# Reading a Binding Face: A Minibinder on N-acylglucosamine 2-epimerase

The surface we are looking at is a mostly helical face with a greasy, aromatic middle and a charged rim. Tryptophans, phenylalanines and a leucine form the middle. Arginines and a few acids surround it, and loops line one edge. A binder here has to do two jobs: fill the middle and answer the charges.

The target is N-acylglucosamine 2-epimerase from *Callorhinchus milii*, and the chain shown may be only one domain of it. The binder is a 93-residue minibinder. Every structure and every change in binding in this talk is computed by a predictive model; nothing has been measured in the lab.

Target sequence: CVSHRGFFTCLSQDGSCYDDLKYIWLQGRQVWTYCHLYRNVERFHTPEILNAAIKGGAFLLSHARVSPGSRKCAFVVRRGGAAVKVQRSMFSECFYVLAMDELWRVTGEERYKVRERD

Starting binder: QSHKEEALEYYEELAEEVKDNPKALKIIQQLRDIVKENDDPKEIASKFKSVFKENGLFGFEEYFEEFGFEIDSEQDIYMAIYGLSKIVLRLLQ

Computed backbone of the complex, before any changes:
Amino acid sequence: CVSHRGFFTCLSQDGSCYDDLKYIWLQGRQVWTYCHLYRNVERFHTPEILNAAIKGGAFLLSHARVSPGSRKCAFVVRRGGAAVKVQRSMFSECFYVLAMDELWRVTGEERYKVRERD
Amino acid sequence: QSHKEEALEYYEELAEEVKDNPKALKIIQQLRDIVKENDDPKEIASKFKSVFKENGLFGFEEYFEEFGFEIDSEQDIYMAIYGLSKIVLRLLQ
């Protein structure tokens, strides 16, 4: 397991923060993982882990959907949120919902509640 | 368009995505059948829980407690099944 270096995405200690590309399903998985660690592993029940999850959640809320109100998620976006690739598969959507559910369970904030009718 | 028909389409899409994983495909087919054969969302959720329990899909929580977690591609497929099931349950409410 990568210790603290891999909290968000592939982050190198060699001074490289991120690739320019962000895969939405991996972002969702990472947020889900942080929320689970925060809830279930006492040594990770810390503000640092929670804040990391919330920052990832904010990115997903702002950039994962291809357009406001759409349930379709991009597969890959640039660091600033511009969609690079949209795929037919549902992986992005599945992991997006998992991430939002965990954020809702951890924070209680309405913004993470996924709309069922979308 | 009925929400049940939309939910069934989601399961068909994920089944195609993981068609090369026979265990995952069988699980998806079981969940799809539960959605098809039942109308009460609470009963559907209970039956989903039974399928997940029988197939060990709730084991992620214990795994994370060990801290050394690495998700391989098979685990990502099973997480996608969880995510789809949540999408479907929300759609059917």
């Amino acid at each position: 397991c990568v210790s603290h270096r891999g909290f968000f995405t592939c982050l190198s200690q060699d001074g490289s923060c991120y690739d320019d590309l962000k895969y939405i399903w991996l972002q969702g998985r990472q947020v889900w993982t942080y929320c689970h660690l925060y809830r279930n592993v006492e040594r990770f029940h810390t503000p640092e882990i929670l804040n990391a999850a919330i920052k990832g959640g904010a990115f997903l809320l702002s950039h994962a959907r291809v357009s406001p109100g759409s349930r379709k998620c991009a597969f890959v976006v640039r660091r600033g949120g511009a969609a690079v690739k949209v795929q037919r598969s549902m992986f992005s959507e599945c992991f997006y919902v998992l991430a939002m559910d965990e954020l809702w369970r951890v924070t209680g904030e309405e913004r993470y509640k996924v709309r069922e009718r979308d | 368009q009925s929400h049940k028909e939309e939910a069934l389409e989601y399961y068909e899409e994920l089944a195609e995505e993981v068609k090369d994983n026979p265990k995952a495909l069988k699980i998806i087919q079981q969940l799809r059948d539960i959605v098809k054969e039942n109308d009460d969302p609470k009963e559907i959720a209970s039956k989903f829980k039974s399928v997940f329990k029988e197939n060990g899909l709730f084991g992620f929580e214990e795994y994370f407690e060990e801290f050394g977690f690495e998700i391989d591609s098979e685990q990502d497929i099973y997480m996608a099944i969880y995510g789809l099931s949540k999408i479907v349950l929300r759609l059917l409410q």

On the target, W25, R29 and W32 share the face with F91, F95, L98 and D101. R71 and the stretch from Q87 to M90 lie in loops. The binder reaches them mainly with helix 1, a central loop and helix 4. In the starting pose, binder M79 and A80 cover the aromatic middle, D76 pairs with target R29, K86 and R90 pair with target D101, and E6 pairs with target R71. This design is our first incumbent, and each variant is compared with the incumbent of its moment.

## 1. F67E + I71G + L91F

As a result of F67E + I71G + L91F, predicted affinity toward the target is neither gained nor lost, and the incumbent stays. Binder F67, in the loop, has no steady partner; E67 rests on target Q87 and reaches it with a backbone hydrogen bond. Loop residue I71 packs on target R29, and G71 keeps only faint contacts. At the end of helix 4, neither L91 nor F91 does much. The pose shifts, and binder E13 now pairs with target R105. A plausible reading is that new polar contacts offset the lost packing.

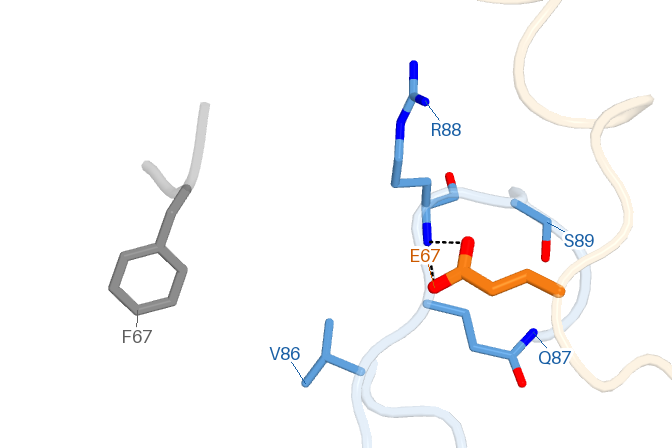
Close-up of F67E near target V86, Q87, R88 and S89, with the old binder laid onto the new pose; the old side chain is gray, the new one orange and the target's residues blue. The close-ups each come from a single predicted structure, whose polar contacts are dashed; the text goes by what most predictions agree on, which may be fewer bonds.

## 2. I71L + A80R + G83K

The likely effect of I71L + A80R + G83K is that predicted binding gets much weaker, so the incumbent stays. The model gives no trustworthy pose for this variant, so only the old contacts can be discussed. Binder I71 packs on target R29. In helix 4, A80 sits against target F91 and F95, while G83 grazes C94 and L98. The likeliest trouble is size and charge: A80R puts a long, positive side chain where a small one faces two aromatic rings.

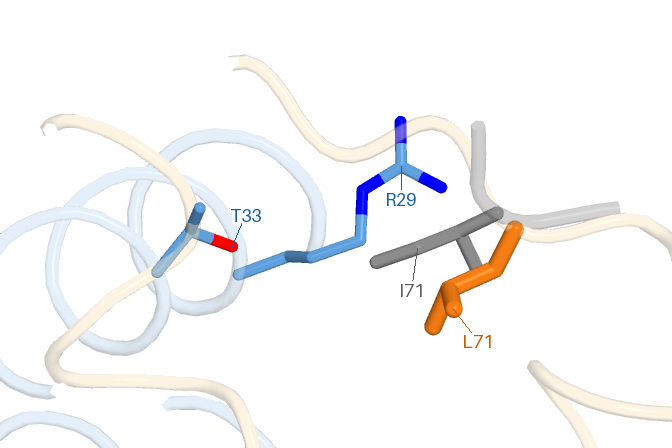
Close-up of I71L near target R29 and T33, with the variant laid onto the earlier design's pose.

## 3. E13L + I71F + L91Y

Change: E13L + I71F + L91Y. Predicted effect on the binder's hold on the target: much looser, and the incumbent stays. Again no reliable pose comes back. In the incumbent, helix 1 residue E13 lies against target M90, I71 packs on target R29, and L91 makes only a faint contact with target E116. E13L removes a negative charge from a rim rich in arginines, which may contribute, but the three replacements cannot be separated.

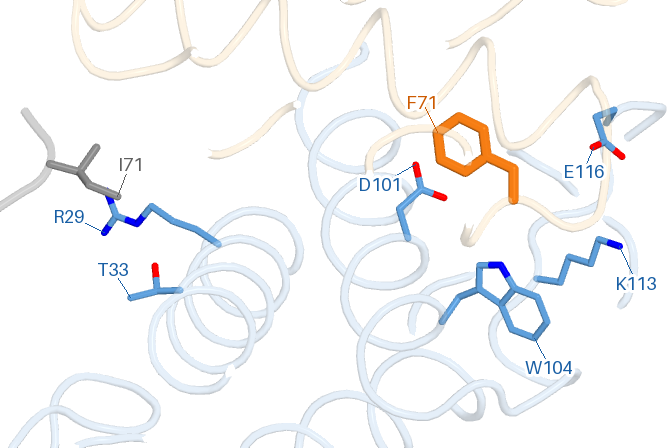
Close-up of I71F near target R29, T33, D101, W104, K113 and E116, with the variant laid onto the earlier design's pose.

## 4. Y10E + F67A + L91Y

What Y10E + F67A + L91Y does to predicted binding is leave it about as it is; the incumbent stays. On helix 1, binder Y10 packs on target M90, and E10 finds no steady partner. A67 settles on target F91, while Y91 stays at the margin, near D118. The pose shifts: binder E13 pairs with target R105 and E62 with R88, as L14 and E17 let go of F91. The new charge pairs probably make up for the lost packing.

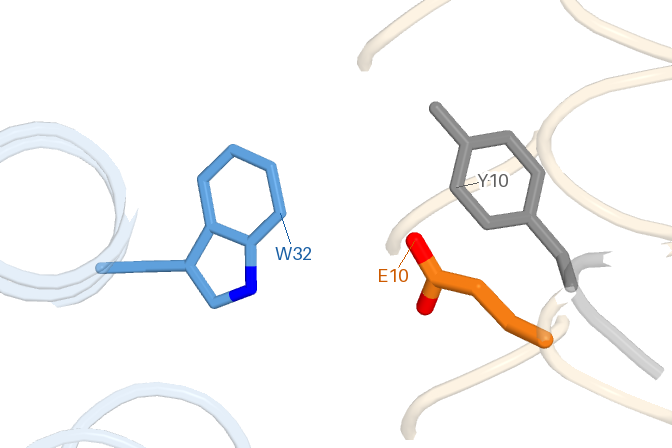
Close-up of Y10E near target W32, with the old binder laid onto the new pose.

## 5. E17I + F64Y + F69W

Variant E17I + F64Y + F69W is annotated as affinity-preserving by prediction, so the incumbent stays. On helix 1, E17 packs on target S89 and F91; I17 only grazes them. In the loop, Y64 keeps its predecessor's contact with target W32 but gives up H36, and W69 gains packing on L37, where F69 had no steady partner. Binder E61 also picks up a hydrogen bond to H36. The likely story is an even trade, with contact lost in one place and found in another.

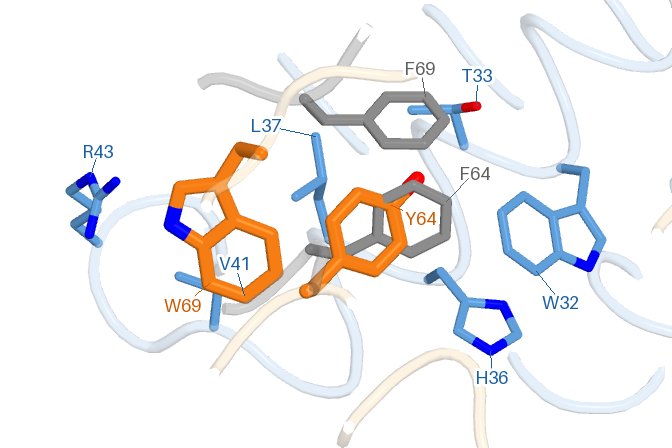
Close-up of F64Y and F69W near target W32, T33, H36, L37, V41 and R43.

## 6. F60Y + L84M + L91E

As a result of F60Y + L84M + L91E, predicted affinity toward the target is gained, and this variant becomes the incumbent. In the loop, binder F60 packs on target W32; Y60 moves to R71, packing there and hydrogen-bonding to it. In helix 4, M84 keeps L84's contact with target M90 and adds C94. At the helix end, L91 barely meets E116, whereas E91 forms salt bridges with R71 and R117. Opposite charges are the natural explanation, though Y60 and M84 may share the credit.

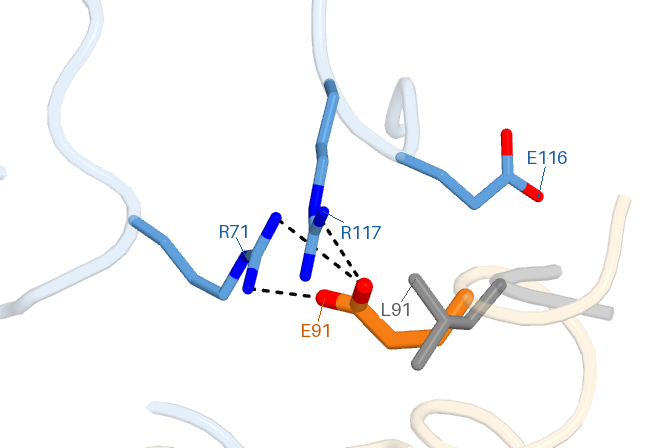
Close-up of L91E near target R71, E116 and R117.

## 7. Y60R + E70G + M79L

The likely effect of Y60R + E70G + M79L is that predicted binding gets stronger, and the incumbent changes again. Oddly, two of the replacements give up contacts. R60 loses Y60's hold on target R71, and G70 loses E70's hydrogen bond to Q87. In helix 4, L79 keeps M79's packing on target W32, F95 and L98 and adds R29. Elsewhere, binder F67 now packs on M90 and C94. Better filling of the greasy middle may explain the gain, but the contacts do not settle it.

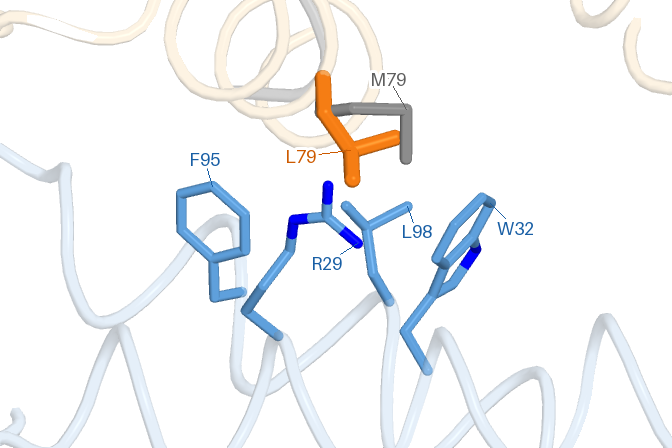
Close-up of M79L near target R29, W32, F95 and L98.

## 8. Y63Q + K86N + R90W

Change: Y63Q + K86N + R90W. Predicted effect on the binder's hold on the target: much looser, and the incumbent stays. Loop residue Y63 packs on target M90 and shares a backbone hydrogen bond with it; Q63 has neither. In helix 4, K86 and R90 both pair with target D101. N86 only brushes V97 and L98, and W90 packs on V97, V114 and R115. The whole pose is different. Two positive charges facing an aspartate are gone, which probably hurts.

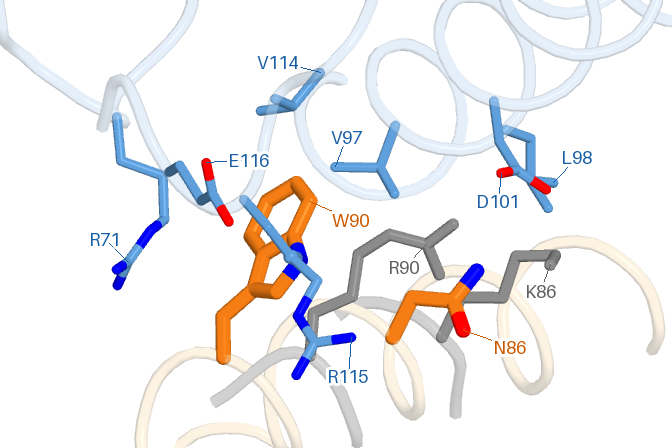
Close-up of R90W and K86N near target R71, V97, L98, D101, V114, R115 and E116.

## 9. E13Q + I71G + E91F

What E13Q + I71G + E91F does to predicted binding is weaken it, so the incumbent stays. On helix 1, E13 pairs with target R105, and Q13 merely grazes R88 and M90. I71 packs on target W25 and F91, contacts that G71 drops. E91 pairs with target R71; F91 of the binder only packs on it. The pose shifts, and binder E6 finds its own salt bridge to R71, which is not enough to restore the prediction. Neutral side chains cannot replace the lost charge pairs, a likely part of the cost.

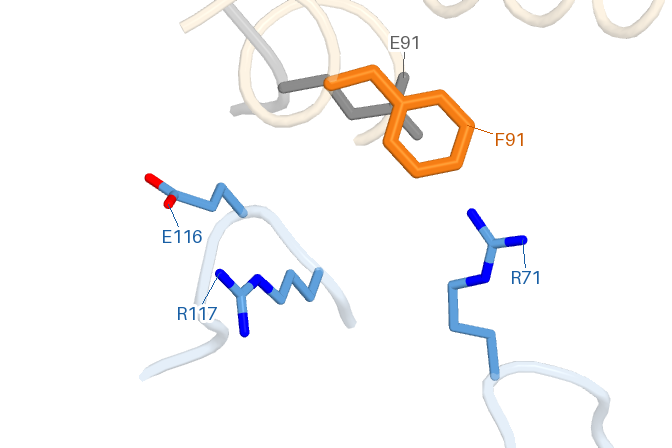
Close-up of E91F near target R71, E116 and R117.

## 10. D76W + K86M + Q93V

Variant D76W + K86M + Q93V is annotated as affinity-lowering by prediction, and the incumbent stays. All three sit at or just beyond helix 4. D76 pairs with target R29; W76 instead packs on R29, W32 and F95. K86 pairs with target D101, while M86 packs on D101 and V97. Q93 matters little in either form. The variant gains greasy contact but loses two salt bridges, and that exchange is probably unfavorable on this charged rim.

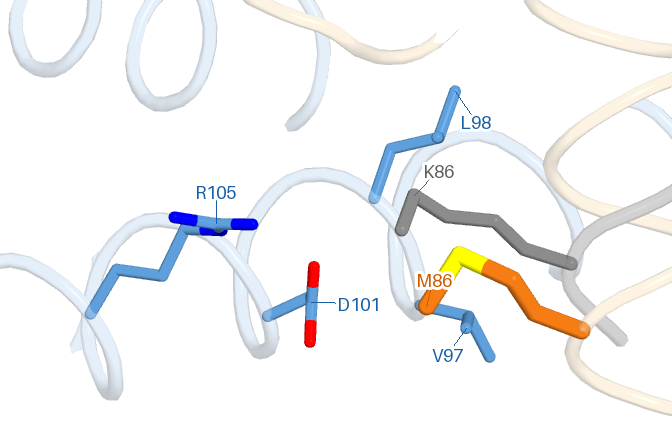
Close-up of K86M near target V97, L98, D101 and R105.

## 11. Y10F + E13Q + K86N

As a result of Y10F + E13Q + K86N, predicted affinity toward the target is lost by a wide margin; the incumbent stays. No dependable pose accompanies the variant. In the incumbent, helix 1 places Y10 against target W32 and H36 and pairs E13 with R105, while K86 on helix 4 pairs with D101. Y10F keeps the aromatic ring, but the other two replacements remove one negative and one positive charge, each with an opposite partner on the target. That is the likelier source of the loss.

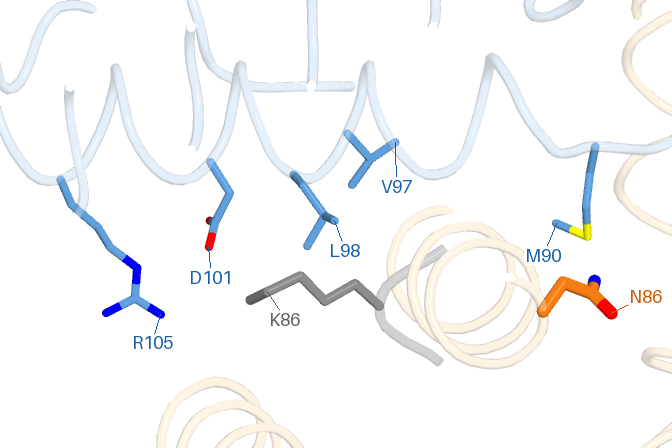
Close-up of K86N near target M90, V97, L98, D101 and R105, with the variant laid onto the earlier design's pose.

## 12. G59E + Y63P + Y82L

The likely effect of G59E + Y63P + Y82L is that predicted binding gets much stronger, and this variant takes over as the incumbent. In the loop, P63 keeps Y63's packing and backbone hydrogen bond with target M90 and adds a backbone hydrogen bond to S89. E59 touches nothing steadily, and L82, in helix 4, makes less of target L98 than Y82 does. Nearby, binder E61 now pairs with target R71. Proline stiffens a chain, so it may help hold this loop in place, though the variant doesn't isolate it.

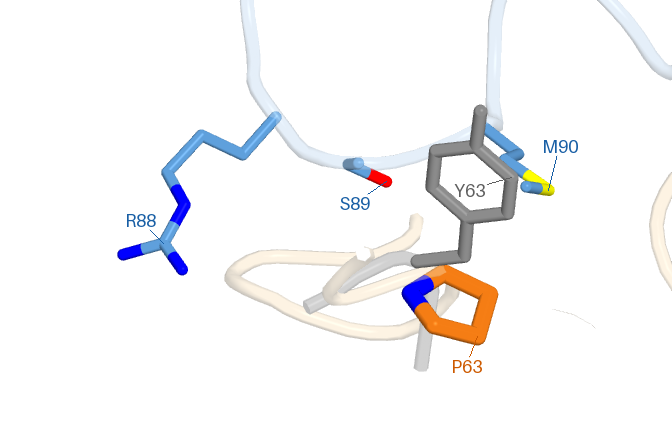
Close-up of Y63P near target R88, S89 and M90.

## 13. P63F + F67E + L79M

Change: P63F + F67E + L79M. Predicted effect on the binder's hold on the target: much looser, so the incumbent stays. F63 still packs on target M90 but loses P63's backbone hydrogen bonds. F67 packs on target F91 and C94; E67 only grazes Q87. M79 touches the same four residues as L79, so contacts reveal no fault there. A charged side chain suits a greasy spot poorly, a likely contributor. F67E costs nothing visible in the first variant, but there F67 has no steady contact to lose.

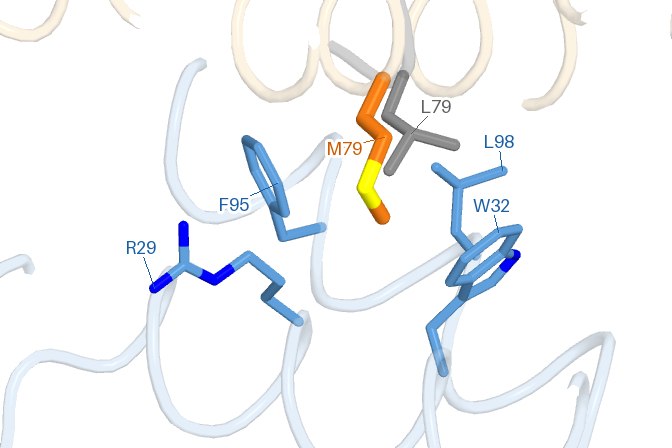
Close-up of L79M near target R29, W32, F95 and L98.

## 14. E13P + L79T + R90S

What E13P + L79T + R90S does to predicted binding is weaken it; the incumbent stays. P13 cannot make E13's salt bridge with target R105. In helix 4, L79 covers target R29, W32, F95 and L98, but T79 reaches only F95. R90 makes just faint contacts with V114 and E116, and S90 makes none. Threonine is smaller and more polar than leucine, so it probably leaves the greasy middle underfilled.

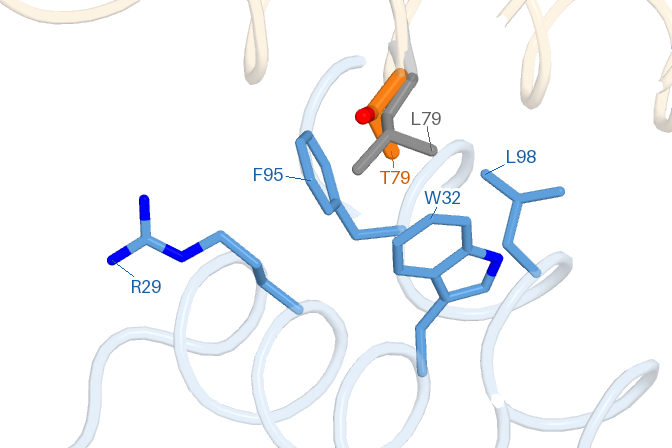
Close-up of L79T near target R29, W32, F95 and L98.

## 15. E62N + E65Q + A80L

Variant E62N + E65Q + A80L is annotated as strongly affinity-lowering by prediction, and the incumbent stays. Loop residues E62 and E65 both pair with target R88; N62 and Q65 barely meet it. On helix 4, L80 keeps A80's packing on target F91 and F95 and even adds C94. More contact at that position evidently doesn't rescue the variant. The likely cost is that R88 loses both of its negative partners.

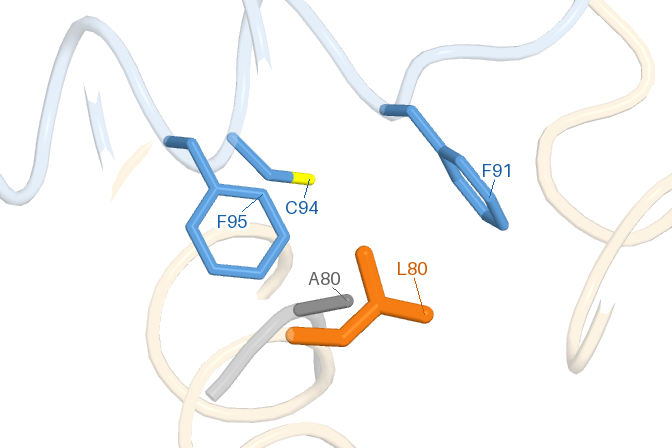
Close-up of A80L near target F91, C94 and F95.

## 16. F64Y + D76Y + M84L

As a result of F64Y + D76Y + M84L, predicted affinity toward the target is lost, and the incumbent stays. In the loop, F64 grazes S89, while Y64 packs on V41. In helix 4, Y76 keeps D76's packing on target W25 and R29 and adds F91, but the salt bridge with R29 is gone. L84 holds C94 and lets go of M90. The pose shifts, also costing binder E13 its pairing with R105 and E61 its pairing with R71. Lost charge pairing is the likely theme.

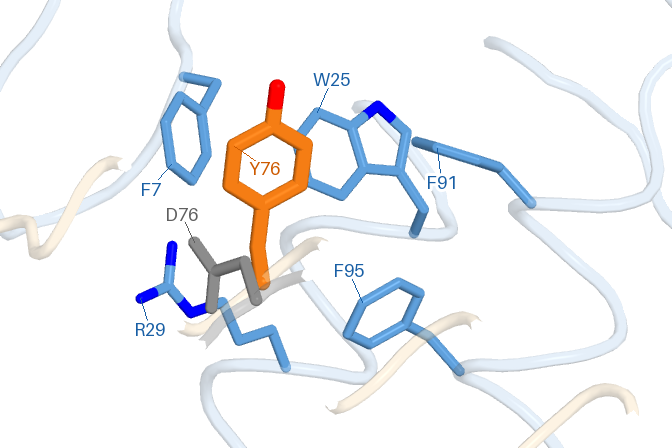
Close-up of D76Y near target F7, W25, R29, F91 and F95.

## 17. E62H + K86N + R90Q

The likely effect of E62H + K86N + R90Q is that predicted binding gets much weaker, so the incumbent stays. In the loop, E62 pairs with target R88, and H62 finds no steady partner. In helix 4, N86 keeps K86's packing on V97 but not its salt bridge with D101. Q90 gains packing on V114. The pose shifts, and binder E65 loses its own pairing with R88. Charges left unanswered on both sides of the site probably outweigh the small gain at Q90.

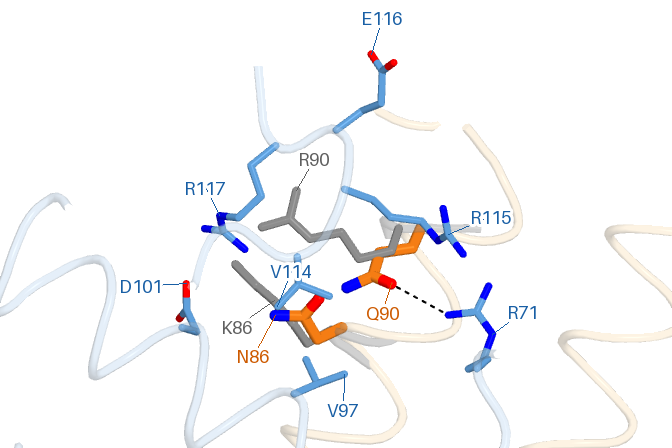
Close-up of R90Q and K86N near target R71, V97, D101, V114, R115, E116 and R117.

## 18. E62D + E66Q + K86D

Change: E62D + E66Q + K86D. Predicted effect on the binder's hold on the target: much looser, and the incumbent stays. The model offers no pose worth interpreting. In the incumbent, loop residue E62 pairs with target R88, E66 grazes Q87 and S89, and K86 on helix 4 pairs with D101. D62 keeps its negative charge, but K86D sets an acid opposite an acid. That repulsion is the plainest suspect.

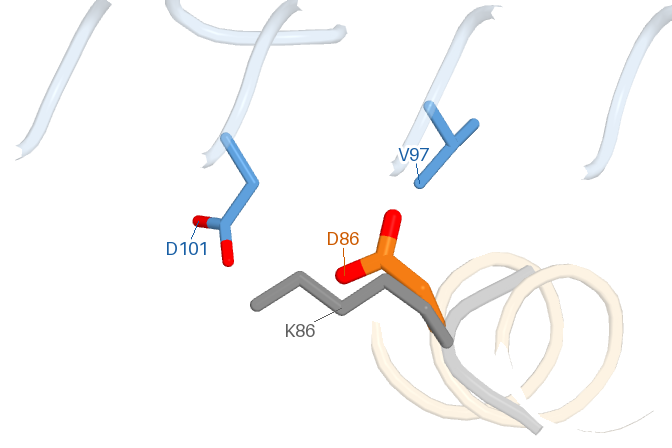
Close-up of K86D near target V97 and D101, with the variant laid onto the earlier design's pose.

## The design that stands

The best design overall is the variant with G59E + Y63P + Y82L, built on the two earlier gains. Its predicted binding is far stronger than the starting design's.

Final binder: QSHKEEALEYYEELAEEVKDNPKALKIIQQLRDIVKENDDPKEIASKFKSVFKENGLFEREEPFEEFGFGIDSEQDIYLAILGMSKIVLRELQ

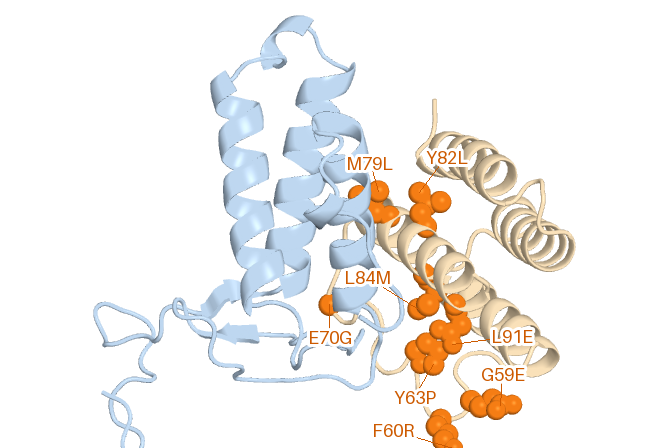
The whole final complex, with the target in pale blue, the binder in pale orange, and the side chains that differ from the start as orange spheres.

## What this target wants from a binder

The predictions favor a greasy center held by a ring of matched charges. Since replacements always come in threes, each lesson about a single position stays provisional.

Take the center first. Position 79 wants a leucine-sized greasy side chain over target W32, F95 and L98. Threonine covers less; methionine makes similar contacts, so its disadvantage is less certain. Position 80 seems best kept as alanine, since both arginine and leucine appear in much weaker variants. Methionine at 84 reaches target M90 and C94. Phenylalanine at 67 is useful once the pose brings it against F91 and C94.

Now the rim. Position 86 wants lysine facing target D101: asparagine, methionine and aspartate all come with losses. Position 76 favors aspartate for R29, even though larger aromatics pack well there. Glutamates at 62 and 65 answer R88, and glutamate at 13 answers R105. Glutamate at 91 suits R71 and R117, though neutral residues there cost little in some early variants.

In the loop, proline at 63 accompanies the largest gain and backbone hydrogen bonds to S89 and M90.

What the predictions advise against is trading a salt bridge for extra greasy contact, placing like charges together, or counting contacts as if all were equal.